A small protein that binds a ferredoxin-like surface faces a mixed chemical problem. The site on this (2Fe-2S) ferredoxin domain-containing protein from Marinilabiliaceae combines cysteine-bearing loops, exposed backbone, greasy side chains and polar groups. Covering the greasy parts releases water, but burying a polar group without a partner has a cost.

Target sequence: MQKEIEVKICCGTNCYITGGSGLHLIKNHLPEDIIDSINIKGVLCQDVCTDMCRSQKPPIAWINNEMITQASINKLKSKILEQVNFE

The starting design, a 92-residue minibinder: SISEIIKYLEKVLNRIDKEKGIDEEDKEMHMLHLMELILEIKKIKKKGKKLSKEFKKNAKKFFRILKDEMKEIGFDLSEEYIEFKRLVDNAN

Computed backbone of the complex, before any changes:
């Protein structure tokens, strides 16, 4: 029984222009047998990257509510596979 | 004007939404990003502010990326990008 993994992608403009525009394609980089357990959704900008004192580095994503900064296909893939392998 | 930019972006959003010949998951994600840009511009207008030079630069970069990404999935926004740049450059 596979656990459902929620991938949230920040849809803020700053995330889009800093490399976030293709993160929703993460399913193309995952093994076919886990794709059905992956739920990808866009979320409104949470303003985590616009605060100069506490700035998180865009693009921003969340995997099961764990924040991923400087999100990339490689980071998302590694984190997802890590969680799928837990039983 | 800011209102003209908002109306134009909403027109682009609607045109993308009506397109049935492209991958729906890609379409939906790019539309969400465009909706977020529209909301940002509406927020600036509501505060009575003008678009900053930095915001104009970022908005044009946004649309260029949108144009390039949508072309990869079969939807041409080249003319819309030219018109968007004109509207942004003339906004004050």
């Amino acid at each position: 029984m596979q656990k459902e993994i929620e991938v949230k992608i920040c849809c803020g403009t700053n995330c889009y222009i800093t490399g976030g525009s293709g993160l929703h394609l993460i399913k193309n980089h995952l093994p076919e047998d886990i794709i059905d357990s992956i739920n990808i959704k866009g979320v409104l900008c949470q303003d985590v990257c616009t605060d100069m004192c506490r700035s998180q580095k865009p693009p921003i994503a969340w995997i099961n509510n764990e924040m991923i900064t400087q999100a990339s296909i490689n980071k998302l893939k590694s984190k997802i596979l890590e969680q799928v392998n837990f039983e | 004007s800011i209102s003209e930019i908002i109306k134009y972006l909403e027109k682009v959003l609607n045109r993308i939404d009506k397109e049935k010949g492209i991958d729906e998951e890609d379409k939906e994600m790019h539309m969400l990003h465009l909706m977020e840009l529209i909301l940002e511009i509406k927020k600036i207008k509501k505060k009575g502010k003008k678009l900053s030079k930095e915001f104009k630069k970022n908005a044009k970069k946004f649309f260029r990326i949108l144009k390039d990404e949508m072309k990869e999935i079969g939807f041409d926004l080249s003319e819309e990008y030219i018109e968007f740049k004109r509207l942004v450059d003339n906004a004050n």

All structures and binding outcomes here come from computation, and none has been measured. The binder meets the target through its second and third helices. Each candidate changes the parent sequence, meaning the best design so far.

## Candidate 1: E69D

The binder's Glu69, in helix 3, lies against the target's Ser21 and hydrogen-bonds to it. How does E69D fare against the parent sequence?

Prediction: About equally.

The shorter Asp keeps the hydrogen bond but loses the close fit, which seems to matter little. Glu69 stays.

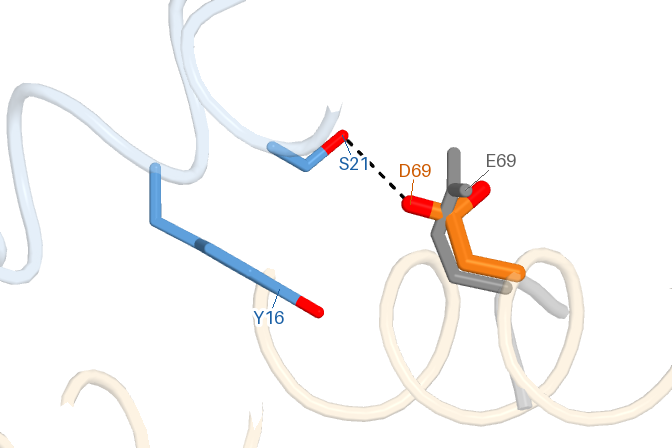
E69D near the target's Tyr16 and Ser21, with the old side chain gray, the new one orange and target residues blue. Throughout, dashed lines are the polar contacts of just the one model drawn; the description keeps to bonds found in a majority of the models.

## Candidate 2: D26S

Asp26, in binder helix 2, hydrogen-bonds to the target's His24. Is binding stronger or weaker with D26S?

Prediction: Neither; about equal.

Serine makes the same bond, suggesting that a negative charge is unnecessary here. The parent sequence is unchanged.

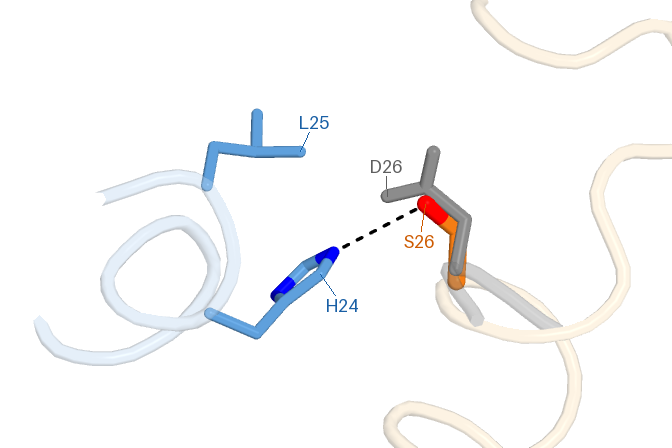
D26S beside the target's His24 and Leu25.

## Candidate 3: E36T and E40R

In binder helix 2, Glu36 rests on the target's Cys11 and Gly12, while Glu40 hydrogen-bonds to its Thr13. Do E36T and E40R together improve binding?

Prediction: No, they are roughly neutral.

Thr36 hydrogen-bonds to the target's Cys11 backbone, but the binder's His33 loses its own bond there, and Arg40 finds no lasting partner. Gains and losses may cancel. Neither change is kept.

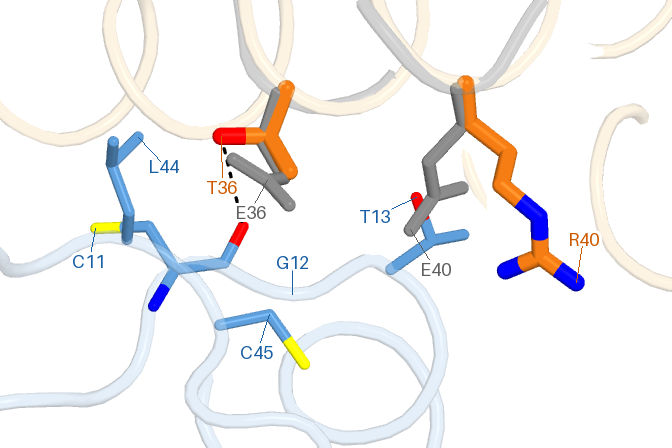
E36T and E40R with the target's Cys11, Gly12, Thr13, Leu44 and Cys45.

## Candidate 4: M29H and K61R

The binder's Met29, in helix 2, touches the target's His24 and Gly42. Lys61, in helix 3, lies along the target's Ile17 and hydrogen-bonds to its backbone. With M29H and K61R, does the design bind more or less avidly?

Prediction: Less avidly.

No reliable bound arrangement emerges. A polar ring may suit methionine's spot poorly, but either change could be responsible. Both are dropped.

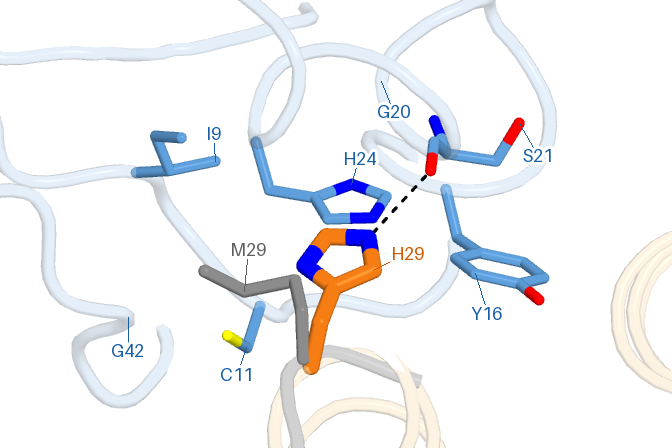
M29H amid target residues including Cys11, Tyr16, His24 and Gly42.

## Candidate 5: F62R

Phe62, in binder helix 3, sits against the target's Thr13 and Tyr16. How does F62R compare with the parent sequence?

Prediction: It fares far worse.

The binder can no longer be placed with confidence. Arginine probably brings a charge into a space that needs a nonpolar face. Phe62 stays.

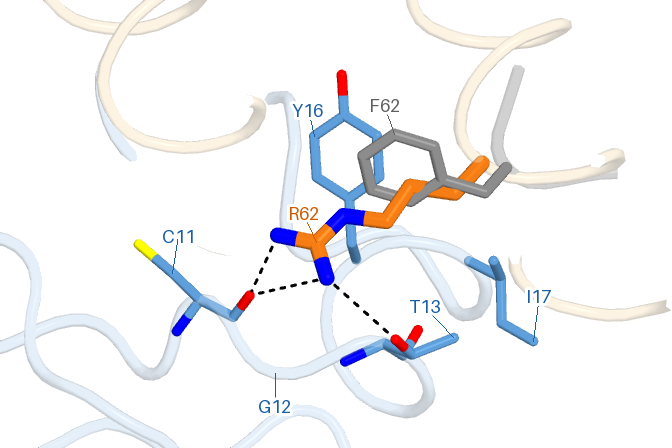
F62R near the target's Thr13, Tyr16 and Ile17.

## Candidate 6: D26Q

D26Q replaces the binder aspartate that hydrogen-bonds to the target's His24. Stronger or weaker?

Prediction: Weaker.

The modelled complex becomes uncertain. Since neutral serine is tolerated, glutamine's extra length is a likelier cause than the lost charge. The change is discarded.

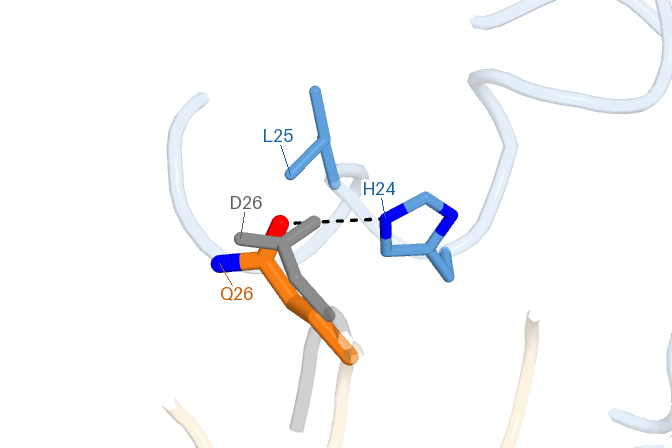
D26Q beside the target's His24 and Leu25.

## Candidate 7: M29F and H33A

The binder's Met29 touches the target's His24 and Gly42. One turn along, His33 contacts the target's Cys11 and Tyr16 and hydrogen-bonds to the Cys11 backbone. Do M29F and H33A improve binding?

Prediction: Yes.

Phe29 keeps methionine's partners and also reaches the target's Ile9, Cys11 and Ser21. Ala33 gives up the hydrogen bond but still touches Tyr16, and the binder's Leu32 settles onto the target's Gly42, Val43 and Leu44. A larger ring beside a smaller neighbor may seat the helix better, though the credit cannot be divided here. Both changes enter the parent sequence.

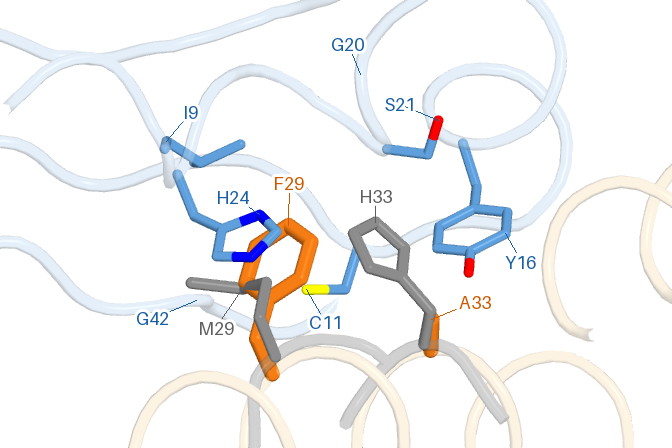
M29F and H33A with target residues including Ile9, Cys11, Tyr16 and His24.

## Candidate 8: L32F and A33L

The binder's Leu32 now covers the target's Cys11, Gly42, Val43 and Leu44, and Ala33 touches its Tyr16. Do L32F and A33L make it bind more or less avidly?

Prediction: Far less avidly.

No dependable docking is found. Both replacements are hydrophobic but larger, so crowding from one or both is plausible. Neither is kept.

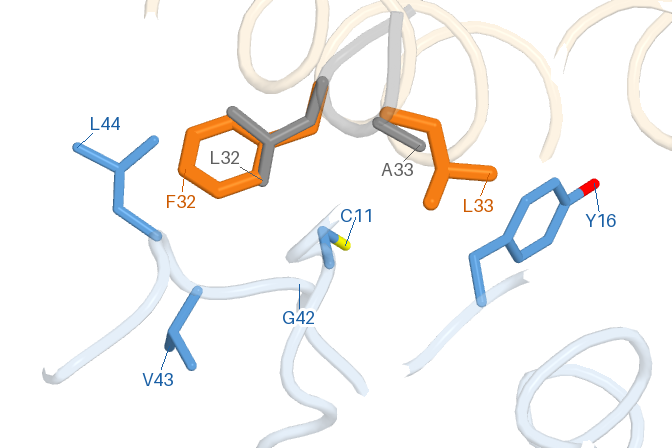
L32F and A33L facing the target's Cys11, Tyr16, Gly42, Val43 and Leu44.

## Candidate 9: E40Y

The binder's Glu40 hydrogen-bonds to the target's Thr13. How does E40Y fare?

Prediction: About the same as the parent sequence.

Tyrosine makes no persistent contact with the target, so that hydrogen bond appears dispensable. Glu40 remains.

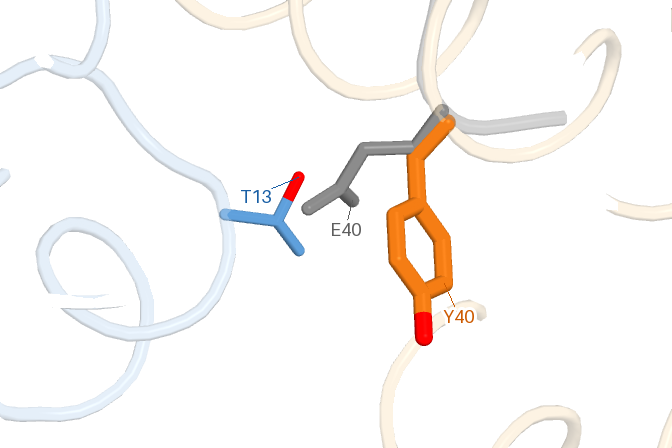
E40Y near the target's Thr13.

## Candidate 10: E36N

In the current parent sequence, Glu36 touches the target's Cys11, Gly12, Leu44 and Cys45 and hydrogen-bonds to the Cys45 backbone. Is binding stronger or weaker with E36N?

Prediction: Stronger.

Asn36 retains contact with Cys11 and Leu44, and the binder's Leu39 now reaches Leu44 too. A shorter, neutral side chain may be cheaper to bury against these loops than a carboxylate. E36N is carried forward.

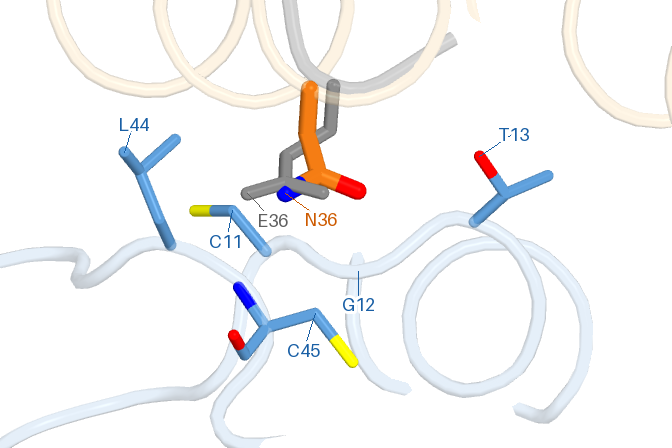
E36N among the target's Cys11, Gly12, Thr13, Leu44 and Cys45.

## Candidate 11: E40I

E40I replaces the binder glutamate that hydrogen-bonds to the target's Thr13. Does it improve binding?

Prediction: No, it makes binding worse.

Isoleucine only grazes Thr13. The missing bond is an incomplete explanation, because tyrosine loses it without penalty in the earlier parent sequence. A branched, greasy side chain may suit this edge of the helix poorly. Glu40 stays.

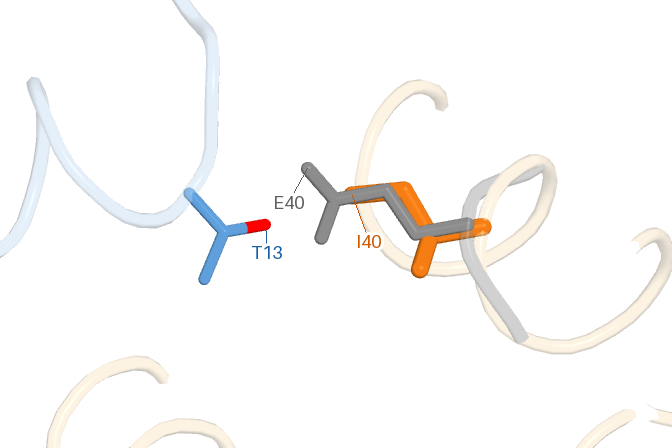
E40I near the target's Thr13.

## Candidate 12: L39R

Leu39, in binder helix 2, leans on the target's Leu44. Does L39R bind more or less avidly?

Prediction: Equally avidly.

Arginine preserves that contact and adds a hydrogen bond to the target's Cys45 backbone. The bond may merely replace one to water. Leu39 is retained.

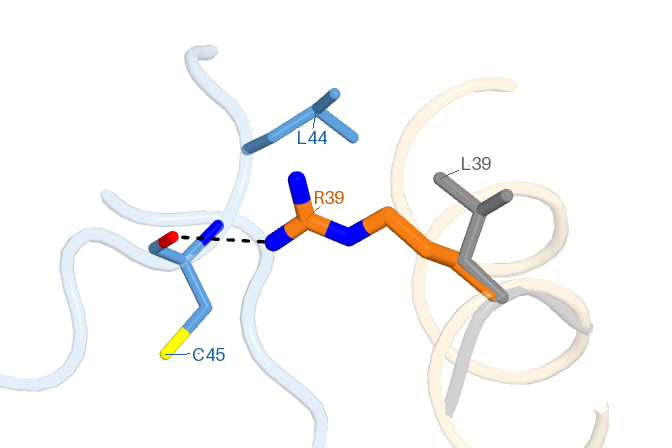
L39R beside the target's Leu44 and Cys45.

## Candidate 13: K7S

Lys7, in binder helix 1, has no regular partner on the target. How does K7S compare with the parent sequence?

Prediction: It fares about equally.

Serine is also out of reach, which probably explains the indifference. The change is not adopted.

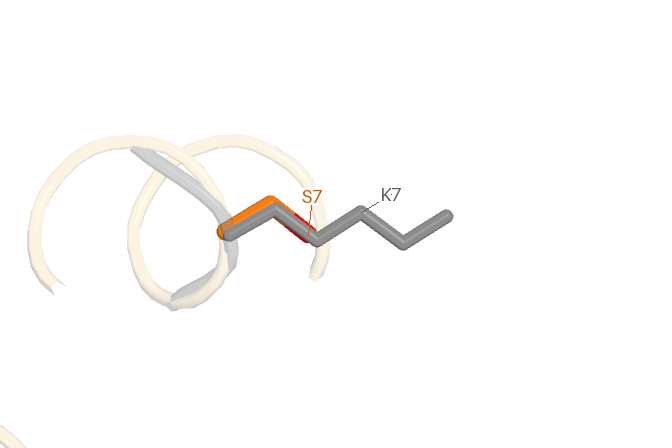
K7S, with no target residue close enough to draw.

## Candidate 14: E25Y

Glu25, in binder helix 2, forms a salt bridge with the target's Lys27. Does E25Y make binding stronger or weaker?

Prediction: Stronger.

Tyrosine lies against the target's His24, Lys27 and Ile40 and hydrogen-bonds to the His24 backbone. A ring that covers surface and anchors its hydroxyl seems worth more than a salt bridge competing with water. E25Y joins the parent sequence.

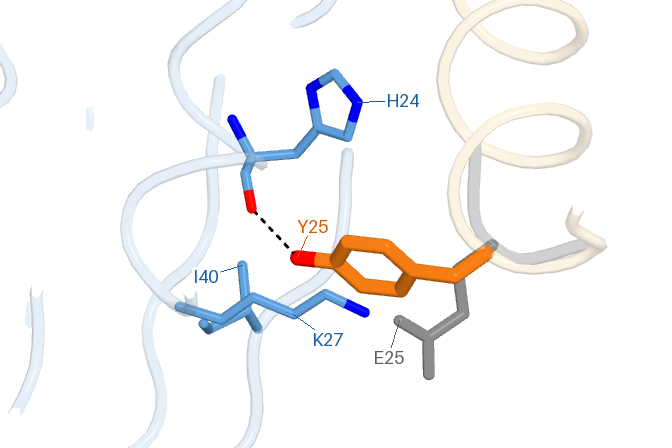
E25Y with the target's His24, Lys27 and Ile40.

## Candidate 15: M35K

Met35 belongs to binder helix 2 but does not consistently touch the target. Does M35K improve binding?

Prediction: No, it is roughly neutral.

Lysine also stays clear, so its charge presumably has little to act on. Met35 stays.

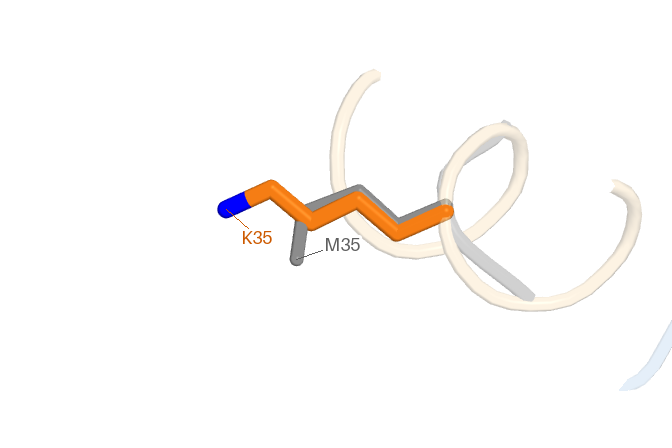
M35K, with no target residue near enough to show.

## Candidate 16: A33H

The binder's Ala33 now touches the target's Cys11 and Tyr16, and A33H restores the starting residue. Does this candidate bind more or less avidly?

Prediction: Far less avidly.

Histidine touches the same residues without regaining its old hydrogen bond. Meanwhile, the binder's Phe29 loses the target's Cys11 and Gly42, and Leu32 loses Val43. The larger side chain probably props the helix away, suggesting that alanine's value lies in letting its neighbors fit. Ala33 stays.

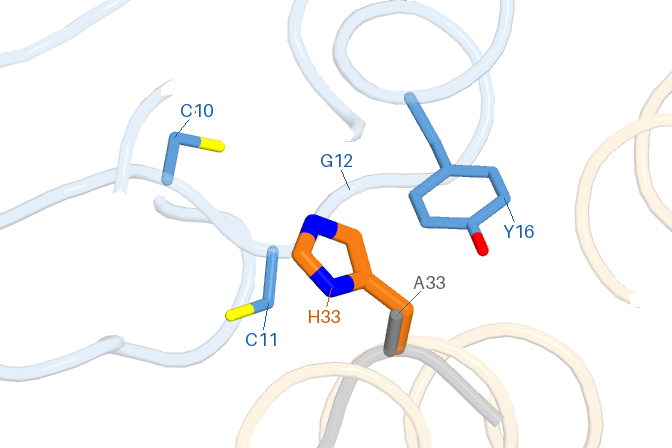
A33H near the target's Cys10, Cys11, Gly12 and Tyr16.

## Candidate 17: D26S

The binder's Asp26 still hydrogen-bonds to the target's His24, now with Tyr25 next door. How does D26S fare in this setting?

Prediction: About as well as the parent sequence.

Serine again keeps the bond, so a short polar side chain seems sufficient. Asp26 remains.

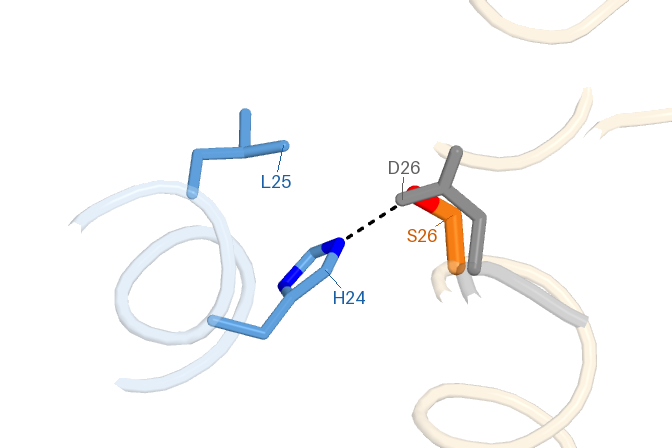
D26S next to the target's His24 and Leu25.

## Candidate 18: Y25E and D26E

The binder's Tyr25 covers the target's His24, Lys27 and Ile40 and bonds to the His24 backbone, while Asp26 also hydrogen-bonds to His24. Are Y25E and D26E together stronger or weaker?

Prediction: Weaker.

Glu25 makes no lasting contact, not even its former salt bridge. Glu26 keeps the hydrogen bond and presses against His24. Losing the ring is the likely cost, given candidate 14, although the longer residue at 26 may contribute. Both changes are dropped.

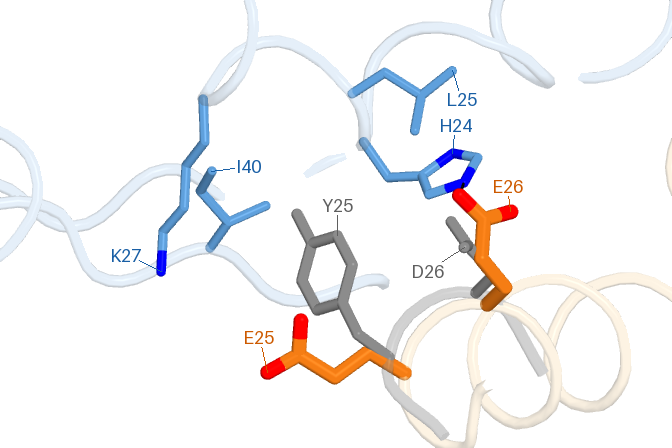
Y25E and D26E with the target's His24, Leu25, Lys27 and Ile40.

## Candidate 19: L39R and E54R

The binder's Leu39 touches the target's Leu44, while Glu54, in helix 3, has no stable target contact. Do L39R and E54R improve binding?

Prediction: No, they are roughly neutral.

Arg39 again touches Leu44 and bonds to the target's Cys45 backbone, the binder's Asn36 picks up the target's Gly12, and Arg54 stays unengaged. The added contacts apparently buy little, and neither change is kept.

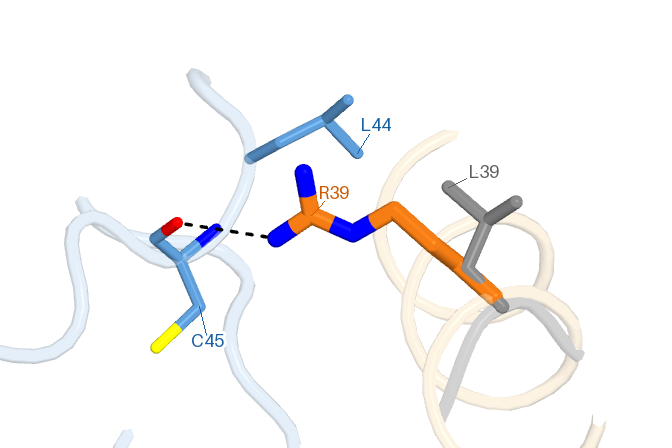
L39R next to the target's Leu44 and Cys45.

## What this target wants

The best design is candidate 14, carrying E25Y, M29F, H33A and E36N. It is predicted to bind far better than the start, with a confidently modelled interface.

Final sequence: SISEIIKYLEKVLNRIDKEKGIDEYDKEFHMLALMNLILEIKKIKKKGKKLSKEFKKNAKKFFRILKDEMKEIGFDLSEEYIEFKRLVDNAN

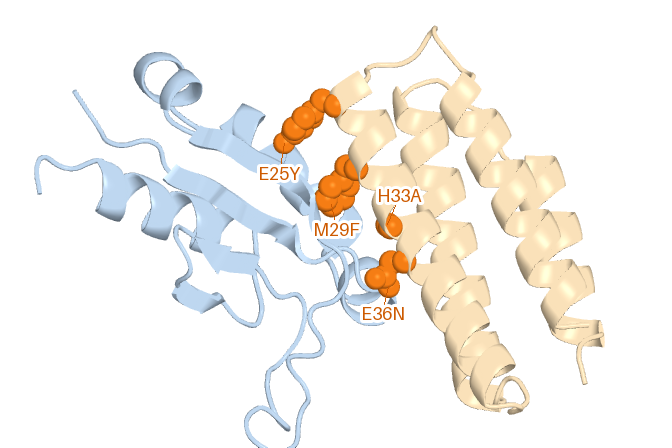
The final complex, with the target pale blue, the binder pale orange and side chains that differ from the start as orange spheres.

The predictions favor a closely fitted helix 2. Tyr25 covers the target's His24, Lys27 and Ile40, and Phe29 and Leu32 spread nonpolar surface around its Cys11 and Gly42. Position 33 needs to be small, apparently to make room for that fit. Position 36 prefers neutral asparagine to glutamate, and in the final model it too bonds to the target's Cys45 backbone. Position 26 suits a short hydrogen-bonding residue, Asp or Ser.

On helix 3, the predictions favor keeping aromatic Phe62 against the target's Thr13, Tyr16 and Ile17. The binder's His30, Asn58 and Ile65 also contact this patch but remain untested. Positions 39 and 69 tolerate the alternatives tried, as do the unengaged 7, 35 and 54.

The models argue against added bulk at 33, arginine at 62, glutamine at 26 and isoleucine at 40. Here, a close fit tends to count for more than an extra hydrogen bond or salt bridge.